The starting design was a nanobody (VHH) modelled against a PqqD family chaperone of lasso peptide biosynthesis from Actinomycetes. It lay across the target's strands, with its CDR3 loop reaching to the neighboring helices. All structures and outcomes described here were computed, and none was measured in an experiment.

Target sequence: MPLRPHMTLTETEQGMVLLDEASGRYWTLNATGAAVLRMLLDGDSVEDAVGTLRRRHPDSAERVTADVEAFVRSLRDAEVIVP

Starting design: EVQLLESGGGLVQPGGSLRLSCAASGFTVSDYLMSWVRQAPGKGPEWVSGIYGRSGTPYYADSVKGRFTISRDNSKNTLYLQMNSLRAEDTAVYYCARMDYYGLYDEMAYRGQGTLVTVSS

Modelled complex:
């Protein structure tokens, strides 16, 4: 999934900052959120990213799935990424 | 009601210093990720710095690292940005923002009206 052209991505010690230069909206991703976004930008599907995180966090697998799906929905709704 | 009020902007010469303040009401600053964003005339916004509420861990954009320091005073519910070694390219309106947490990320929920910093001879 590619980022829209107006998006700027900045690495941080805690994760990543996404900035929409057109709207001024921004998101501060924690380490898990940054990992998800990197997987999607590398061409992994949402299902692949969910699967990877569920294996890393088996005790909270349902919460991980919900969090990833909500995160991707938020990015799509804000037109940050292209499906 | 959530309110953020920036102050401390002004005219300063290159190499000078300013401290910006962001007085918060309606919420406790230390419960949230707080950040500074700036917008130079005719340009898009630029993220500058953030500070996590619980840990107090600061983050900086590369363009300001080593020159700017984000901090807070929880007894005054106030966020600060100490700006040293100012340059002309630091000229912008500076906004503080409260970020809301959503599991994998924080998203900007509130922003103040901003305070103008002009760095000029």
């Amino acid at each position: 999934m590619p980022l829209r052209p107006h998006m700027t991505l900045t690495e941080t010690e805690q994760g990543m900052v996404l900035l929409d230069e057109a709207s001024g909206r921004y998101w501060t991703l924690n380490a898990t959120g940054a990992a998800v976004l990197r997987m999607l930008l590398d061409g992994d599907s949402v299902e692949d990213a969910v699967g990877t995180l569920r294996r890393r966090h088996p005790d909270s697998a349902e919460r991980v799935t919900a969090d990833v799906e909500a995160f991707v929905r938020s990015l799509r709704d804000a037109e940050v990424i292209v499906p | 009601e959530v309110q953020l009020l920036e102050s401390g902007g002004g005219l300063v010469q290159p190499g000078g210093s300013l401290r910006l303040s962001c007085a918060a009401s309606g919420f406790t600053v230390s419960d949230y990720l707080m950040s500074w964003v700036r917008q130079a005339p005719g340009k898009g916004p630029e993220w500058v710095s953030g500070i996590y509420g619980r840990s107090g861990t600061p983050y900086y954009a590369d363009s300001v690292k080593g020159r700017f320091t984000i901090s807070r005073d929880n007894s005054k519910n106030t966020l600060y940005l100490q700006m040293n070694s100012l340059r002309a390219e630091d000229t912008a309106v500076y906004y503080c923002a409260r970020m809301d947490y959503y599991g994998l990320y924080d998203e900007m929920a509130y922003r103040g009206q901003g305070t103008l910093v002009t760095v000029s001879s």

Residues are numbered sequentially along each chain, not by an antibody scheme. The binder's Ser35, Val37, Trp47, Met99 and Met108 gathered around target Tyr26, while Tyr52 and Tyr59 of CDR2 rested against target Gln14. In CDR3, Leu104, Asp106 and Met108 made backbone hydrogen bonds with the target's Asn30, Thr28 and Tyr26, respectively. Binder Leu104 and Tyr105 both met target Phe71, and binder Glu107 formed a salt bridge with target Arg25. Every swap below was made in the binder, on the running best at that point.

The first mutant, p.Tyr102His, left predicted binding about the same. Neither the tyrosine nor the histidine at this CDR3 position kept up a contact with the target, so there was apparently little to gain or lose. The starting design remained the running best.

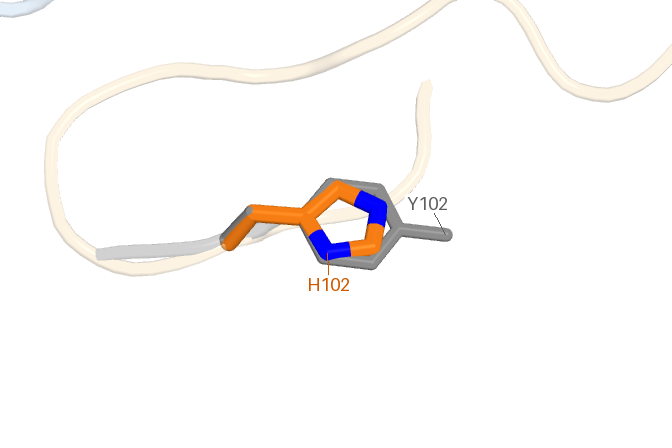
The p.Tyr102His swap, with the old side chain in gray and the new one in orange; target residues, blue in these close-ups, are here too distant to be drawn. These views use one predicted model apiece and draw its polar contacts as dashes; the description keeps to bonds found in a majority of the models.

The swap p.Tyr52Ser was disfavored by the calculation. The CDR2 tyrosine had leaned on Gln14 in a target loop, and the serine mutant could not be placed reliably. Serine keeps a hydroxyl but is probably too small to cover the surface that the ring did.

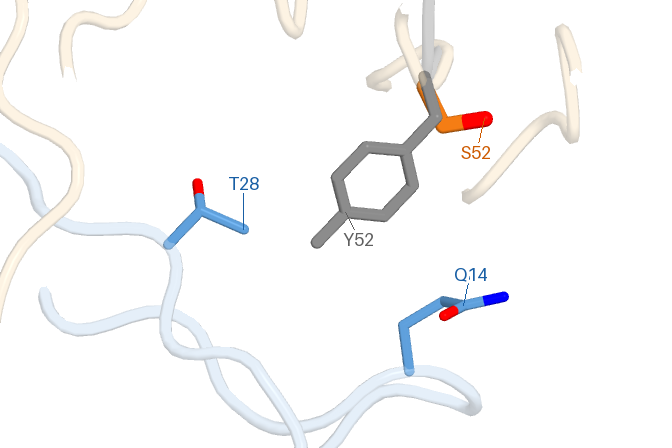
The p.Tyr52Ser mutant laid onto the earlier design's pose, with target Gln14 and Thr28.

With p.Glu107Lys, predicted binding was weaker. The CDR3 glutamate had paired with target Arg25 and lain against target Trp27, whereas the mutant's binding geometry was uncertain. Putting a positive charge beside an arginine may have been costly in this version of the binder, and the swap was dropped.

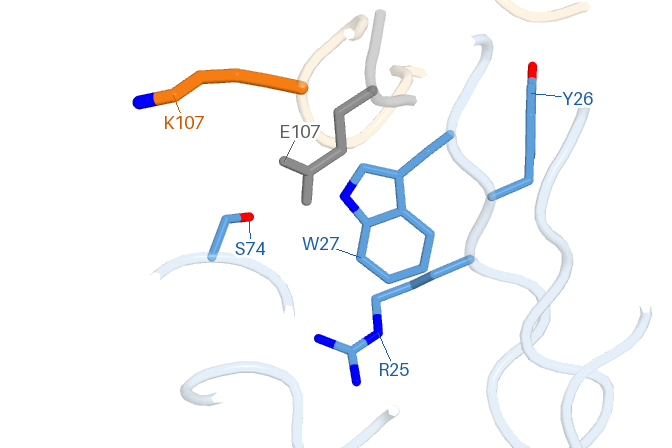
The p.Glu107Lys swap beside target Arg25, Tyr26, Trp27 and Ser74.

The mutant p.Tyr59Phe was superior by the score and became the running best. Tyrosine at this CDR2 position had touched target Gln14, while phenylalanine settled against Thr12 and Thr28 of the target. The two side chains differ only by a hydroxyl, which is costly to bury without a good partner, so its removal plausibly let the ring sit closer to the threonines.

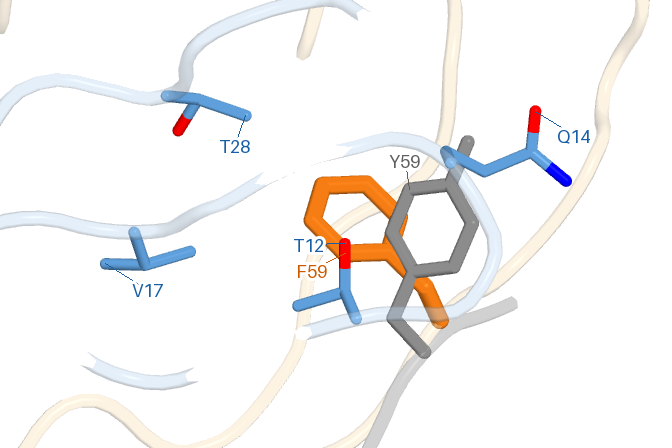
The p.Tyr59Phe swap among target Thr12, Gln14, Val17 and Thr28.

Tried with Phe59 in place, p.Tyr102His made no appreciable difference to the calculation. Once again, neither ring had a lasting contact with the target, and Tyr102 was retained.

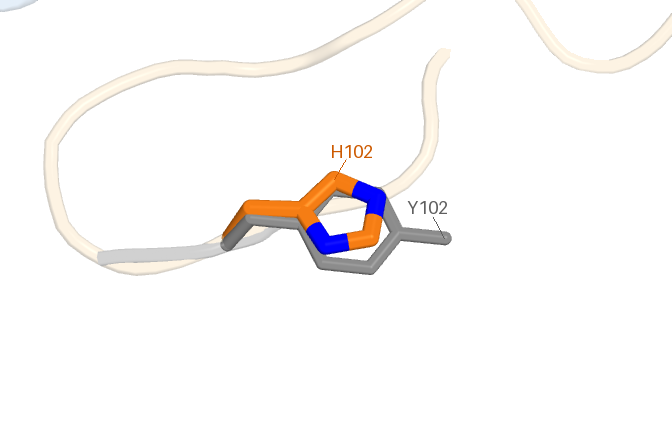
The p.Tyr102His swap, with no target residue near enough to draw.

Predicted binding was stronger with p.Met108Leu, which was carried forward. Both residues at this CDR3 position made the backbone hydrogen bond to target Tyr26 and rested against that residue, so the contacts do not explain the gain. One possibility is that leucine, with fewer rotatable bonds, gives up less freedom on binding.

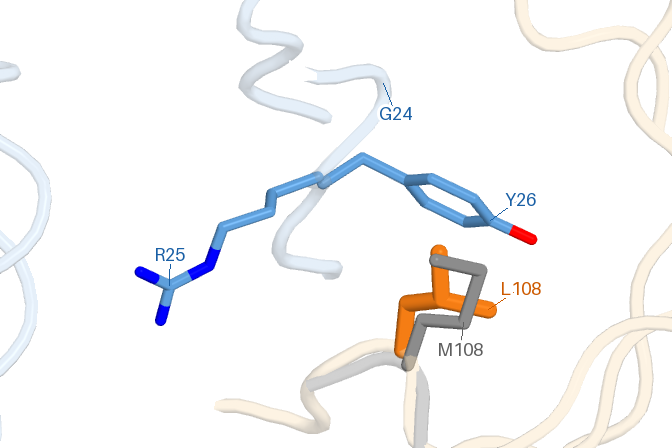
The p.Met108Leu swap next to target Gly24, Arg25 and Tyr26.

The next mutant, p.Asp106Phe, was inferior by the score. The CDR3 backbone kept its hydrogen bond with target Thr28, and the new ring even added contact with that threonine. More contact therefore did not mean a better design. The cause is unclear, though the small, polar aspartate may better suit the loop's shape or its exposure to water.

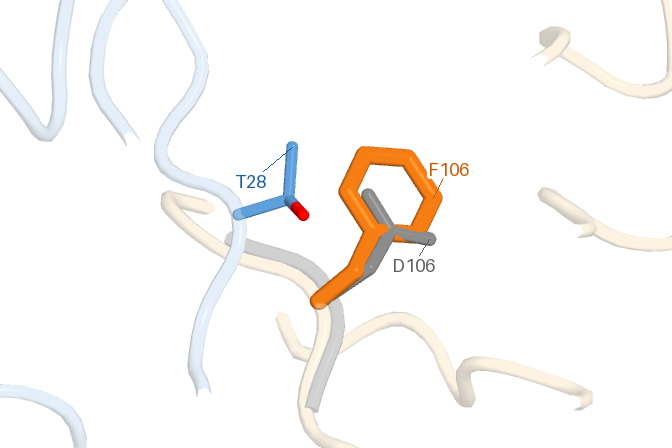
The p.Asp106Phe swap beside target Thr28.

For p.Leu104Phe, the calculation showed no real preference. Leucine at this CDR3 position had nestled among the target's helical residues Thr32, Gly33, Asp67, Val68 and Phe71. Phenylalanine kept those neighbors and the backbone bond to target Asn30, and also reached target Val36. The site seemed to accept extra bulk without rewarding it, and leucine stayed.

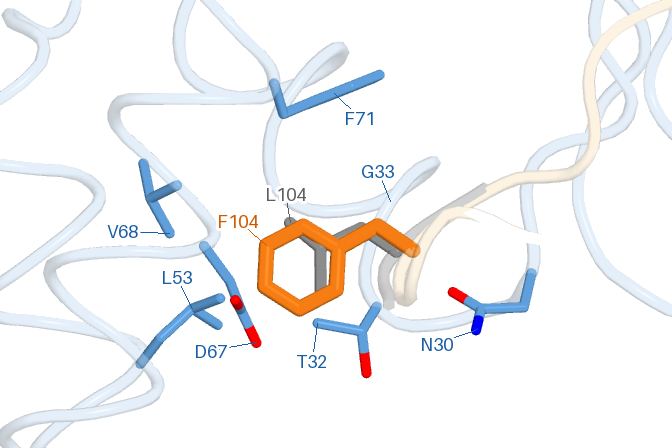
The p.Leu104Phe swap amid target Asn30, Thr32, Gly33, Leu53, Asp67, Val68 and Phe71.

The swap p.Tyr105Ile made predicted binding far weaker. This CDR3 tyrosine had spanned the target's Trp27, Leu29 and Phe71, linking strand and helix, and with isoleucine no dependable arrangement of the complex emerged. A short, branched side chain probably cannot replace a flat ring among those aromatic neighbors.

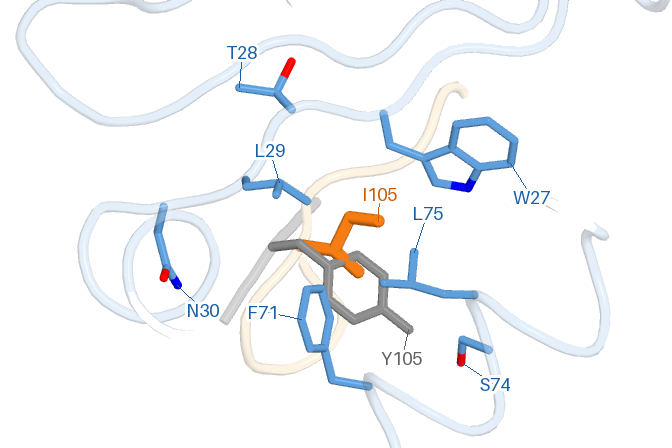
The p.Tyr105Ile swap with nearby target residues, including Trp27, Leu29, Phe71 and Ser74.

The mutant p.Leu104Ile was favored by the calculation, and Ile104 joined Phe59 and Leu108 in the running best. Isoleucine touched the same helical residues as leucine and kept the backbone bond to target Asn30, so the contacts alone give no reason. Branching nearer the backbone may have fitted the hollow better or steadied the extended shape of CDR3.

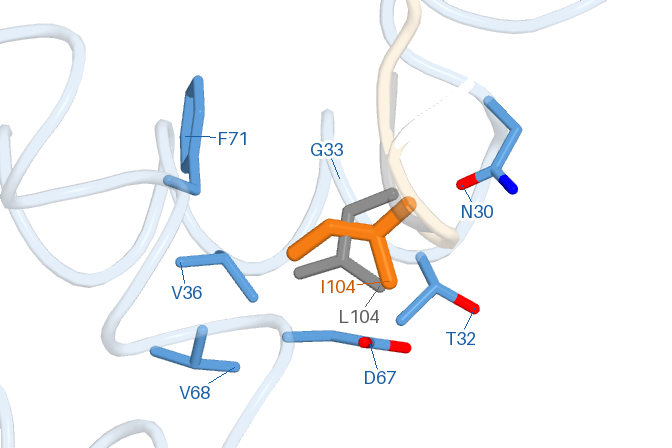
The p.Leu104Ile swap amid target Asn30, Thr32, Gly33, Val36, Asp67, Val68 and Phe71.

The reversal p.Phe59Tyr was far inferior by the score. Phenylalanine by then lay against target Thr12, Gln14 and Thr28, and restoring the hydroxyl left the binder's placement in doubt. This agreed with the earlier comparison in suggesting that the patch disfavors a polar tip on the ring.

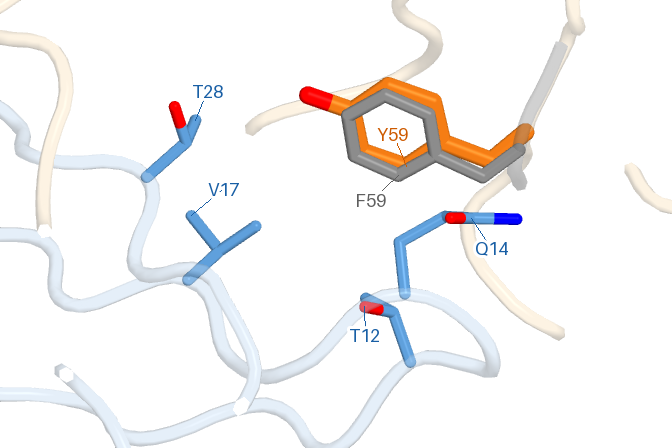
The p.Phe59Tyr swap among target Thr12, Gln14, Val17 and Thr28.

With p.Tyr52Leu, predicted binding was much weaker. The tyrosine's partner had still been target Gln14, and the leucine mutant gave no trustworthy model of the complex. Since neither a small polar residue nor an aliphatic one had substituted well, the broad aromatic face was probably what mattered here.

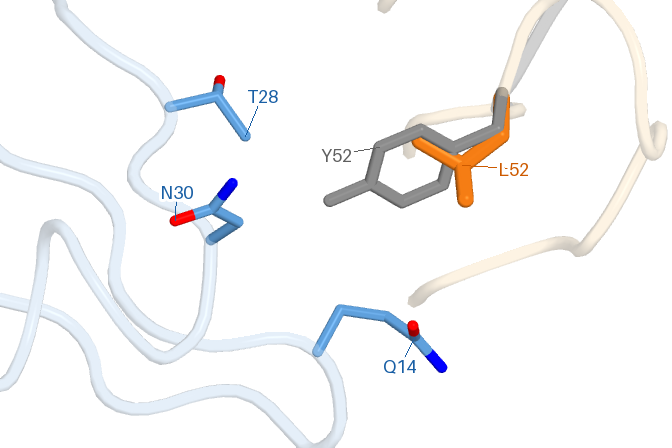
The p.Tyr52Leu mutant laid onto the earlier design's pose, with target Gln14, Thr28 and Asn30.

The swap p.Tyr102Asp was heavily disfavored by the calculation. Tyrosine had only grazed target Asp67, and the aspartate mutant could not be positioned with any certainty. Losing so faint a contact hardly explains so large a drop. Repulsion from the target's aspartate, or a disturbed CDR3 conformation, may have contributed.

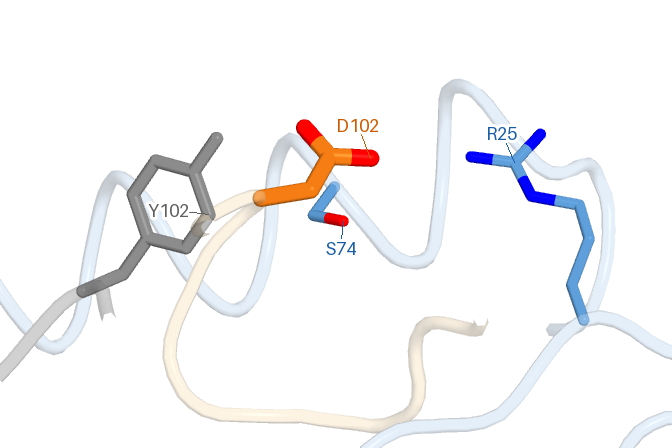
The p.Tyr102Asp mutant laid onto the earlier design's pose, with target Arg25 and Ser74.

Predicted binding was far weaker for p.Glu107Asp. Glutamate had combined its salt bridge to target Arg25 with contact to target Trp27 and a hydrogen bond to target Ser74, while the mutant found no convincing fit. Aspartate has the same charge but is one methylene shorter, which suggests that reach mattered at this position.

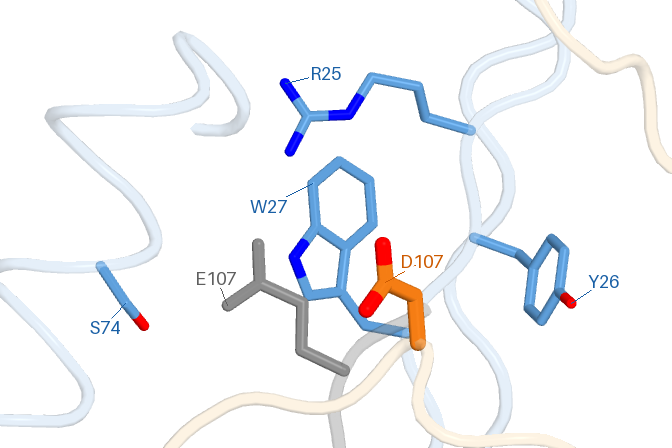
The p.Glu107Asp swap beside target Arg25, Tyr26, Trp27 and Ser74.

The mutant p.Phe59Met was roughly level with the running best by the score. Methionine covered the same target residues, Thr12, Gln14 and Thr28, and elsewhere binder Ser35 gained close contact with target Tyr26. Position 59 thus appeared to need a nonpolar side chain more than a ring. Phe59 was kept.

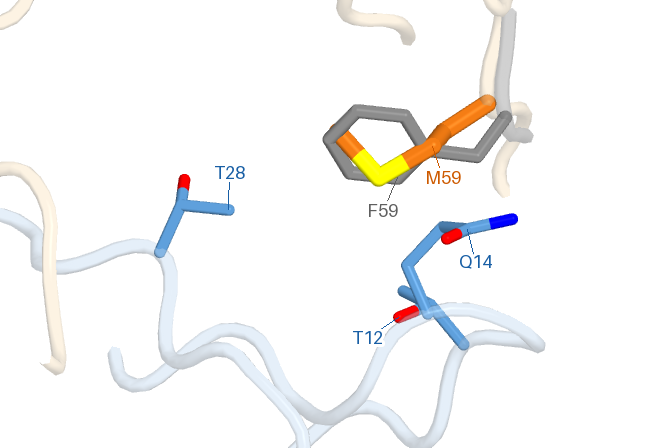
The p.Phe59Met swap against target Thr12, Gln14 and Thr28.

By the score, p.Tyr105Leu was greatly inferior. The tyrosine had been seated against target Trp27, Leu29 and Phe71, and the leucine mutant's position on the target was unresolved. Together with the isoleucine result, this implied that hydrophobicity alone was not enough without the tyrosine's shape and length.

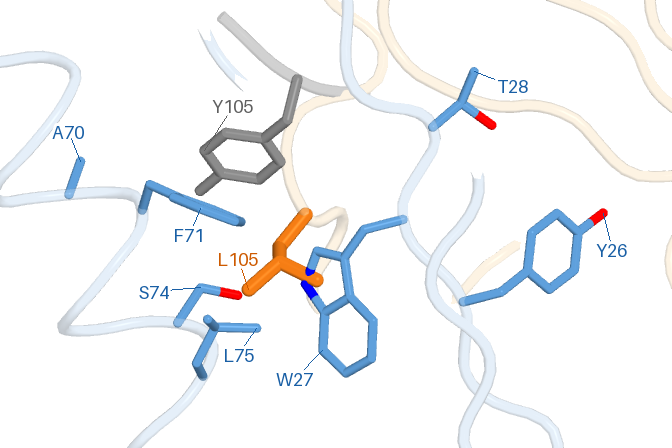
The p.Tyr105Leu mutant laid onto the earlier design's pose, with target residues including Trp27, Ala70, Phe71 and Ser74.

Repeated on the binder carrying Phe59, Ile104 and Leu108, p.Glu107Lys left predicted binding essentially unchanged. Lysine lost the salt bridge to target Arg25 but still lay along target Trp27 and hydrogen-bonded to target Ser74. Set beside aspartate, it suggested that length counted for more than charge in this background, although the contacts do not show why the same swap had cost more earlier. Glu107 stayed.

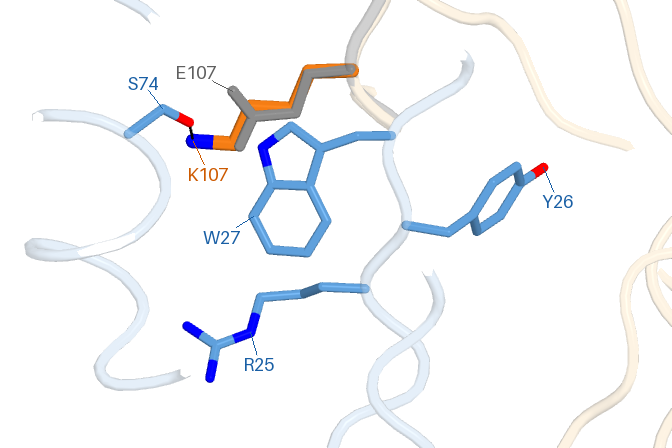
The p.Glu107Lys swap near target Arg25, Tyr26, Trp27 and Ser74.

On that same background, p.Tyr102His was favored by the calculation and became the running best. Histidine, like tyrosine, merely brushed target Asp67. The differences lay elsewhere: binder Tyr105 gained contact with target Ala70 and a hydrogen bond to its backbone, and binder Ser35 drew against target Tyr26. The benefit was probably indirect and dependent on the surrounding sequence, since this swap had twice been neutral.

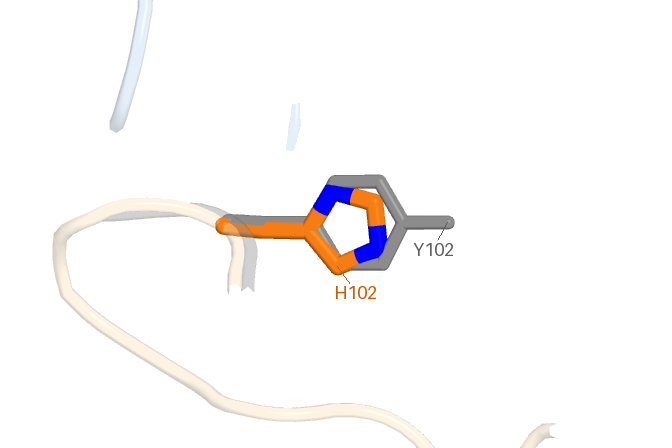
The p.Tyr102His swap, with no target residue close enough to be shown.

The best design overall was p.Tyr59Phe + p.Tyr102His + p.Leu104Ile + p.Met108Leu. Its predicted binding was far stronger than that of the starting design, and its interface was modelled with confidence.

Final design: EVQLLESGGGLVQPGGSLRLSCAASGFTVSDYLMSWVRQAPGKGPEWVSGIYGRSGTPFYADSVKGRFTISRDNSKNTLYLQMNSLRAEDTAVYYCARMDYHGIYDELAYRGQGTLVTVSS

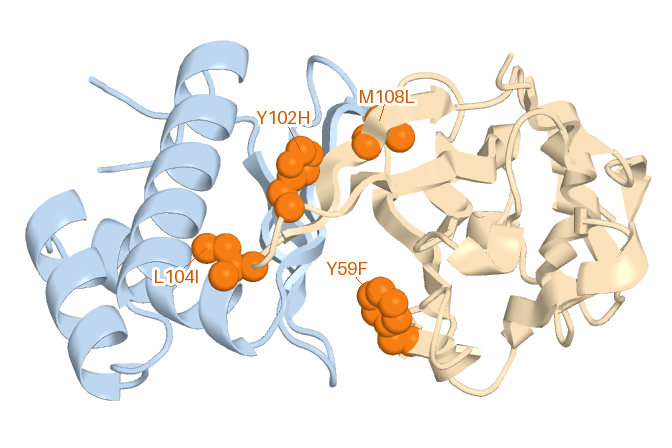
The whole final complex, with the target in pale blue, the binder in pale orange and the side chains that differ from the start as orange spheres.

For this target, the predictions favored a CDR3 whose backbone paired with the target's Tyr26, Thr28 and Asn30 through binder positions 108, 106 and 104. Along that stretch they preferred isoleucine at 104 against the helices, tyrosine at 105 against target Trp27 and Phe71, aspartate over phenylalanine at 106, a long polar side chain such as glutamate at 107, and leucine at 108. Histidine at 102 helped only once the other three swaps were present. In CDR2 they favored tyrosine at 52 beside target Gln14, and nonpolar phenylalanine or methionine at 59 over target Thr12 and Thr28. Binder Ser35, Val37, Trp47 and Met99 surrounded target Tyr26 but were never varied, so their preferences remain untested.

The calculations argued against giving up the ring at binder position 52 or 105, having tyrosine's hydroxyl at 59, shortening the side chain at 107 and placing aspartate at 102. What they favored were modest changes of shape and polarity that left the backbone pairing and the aromatic contacts intact.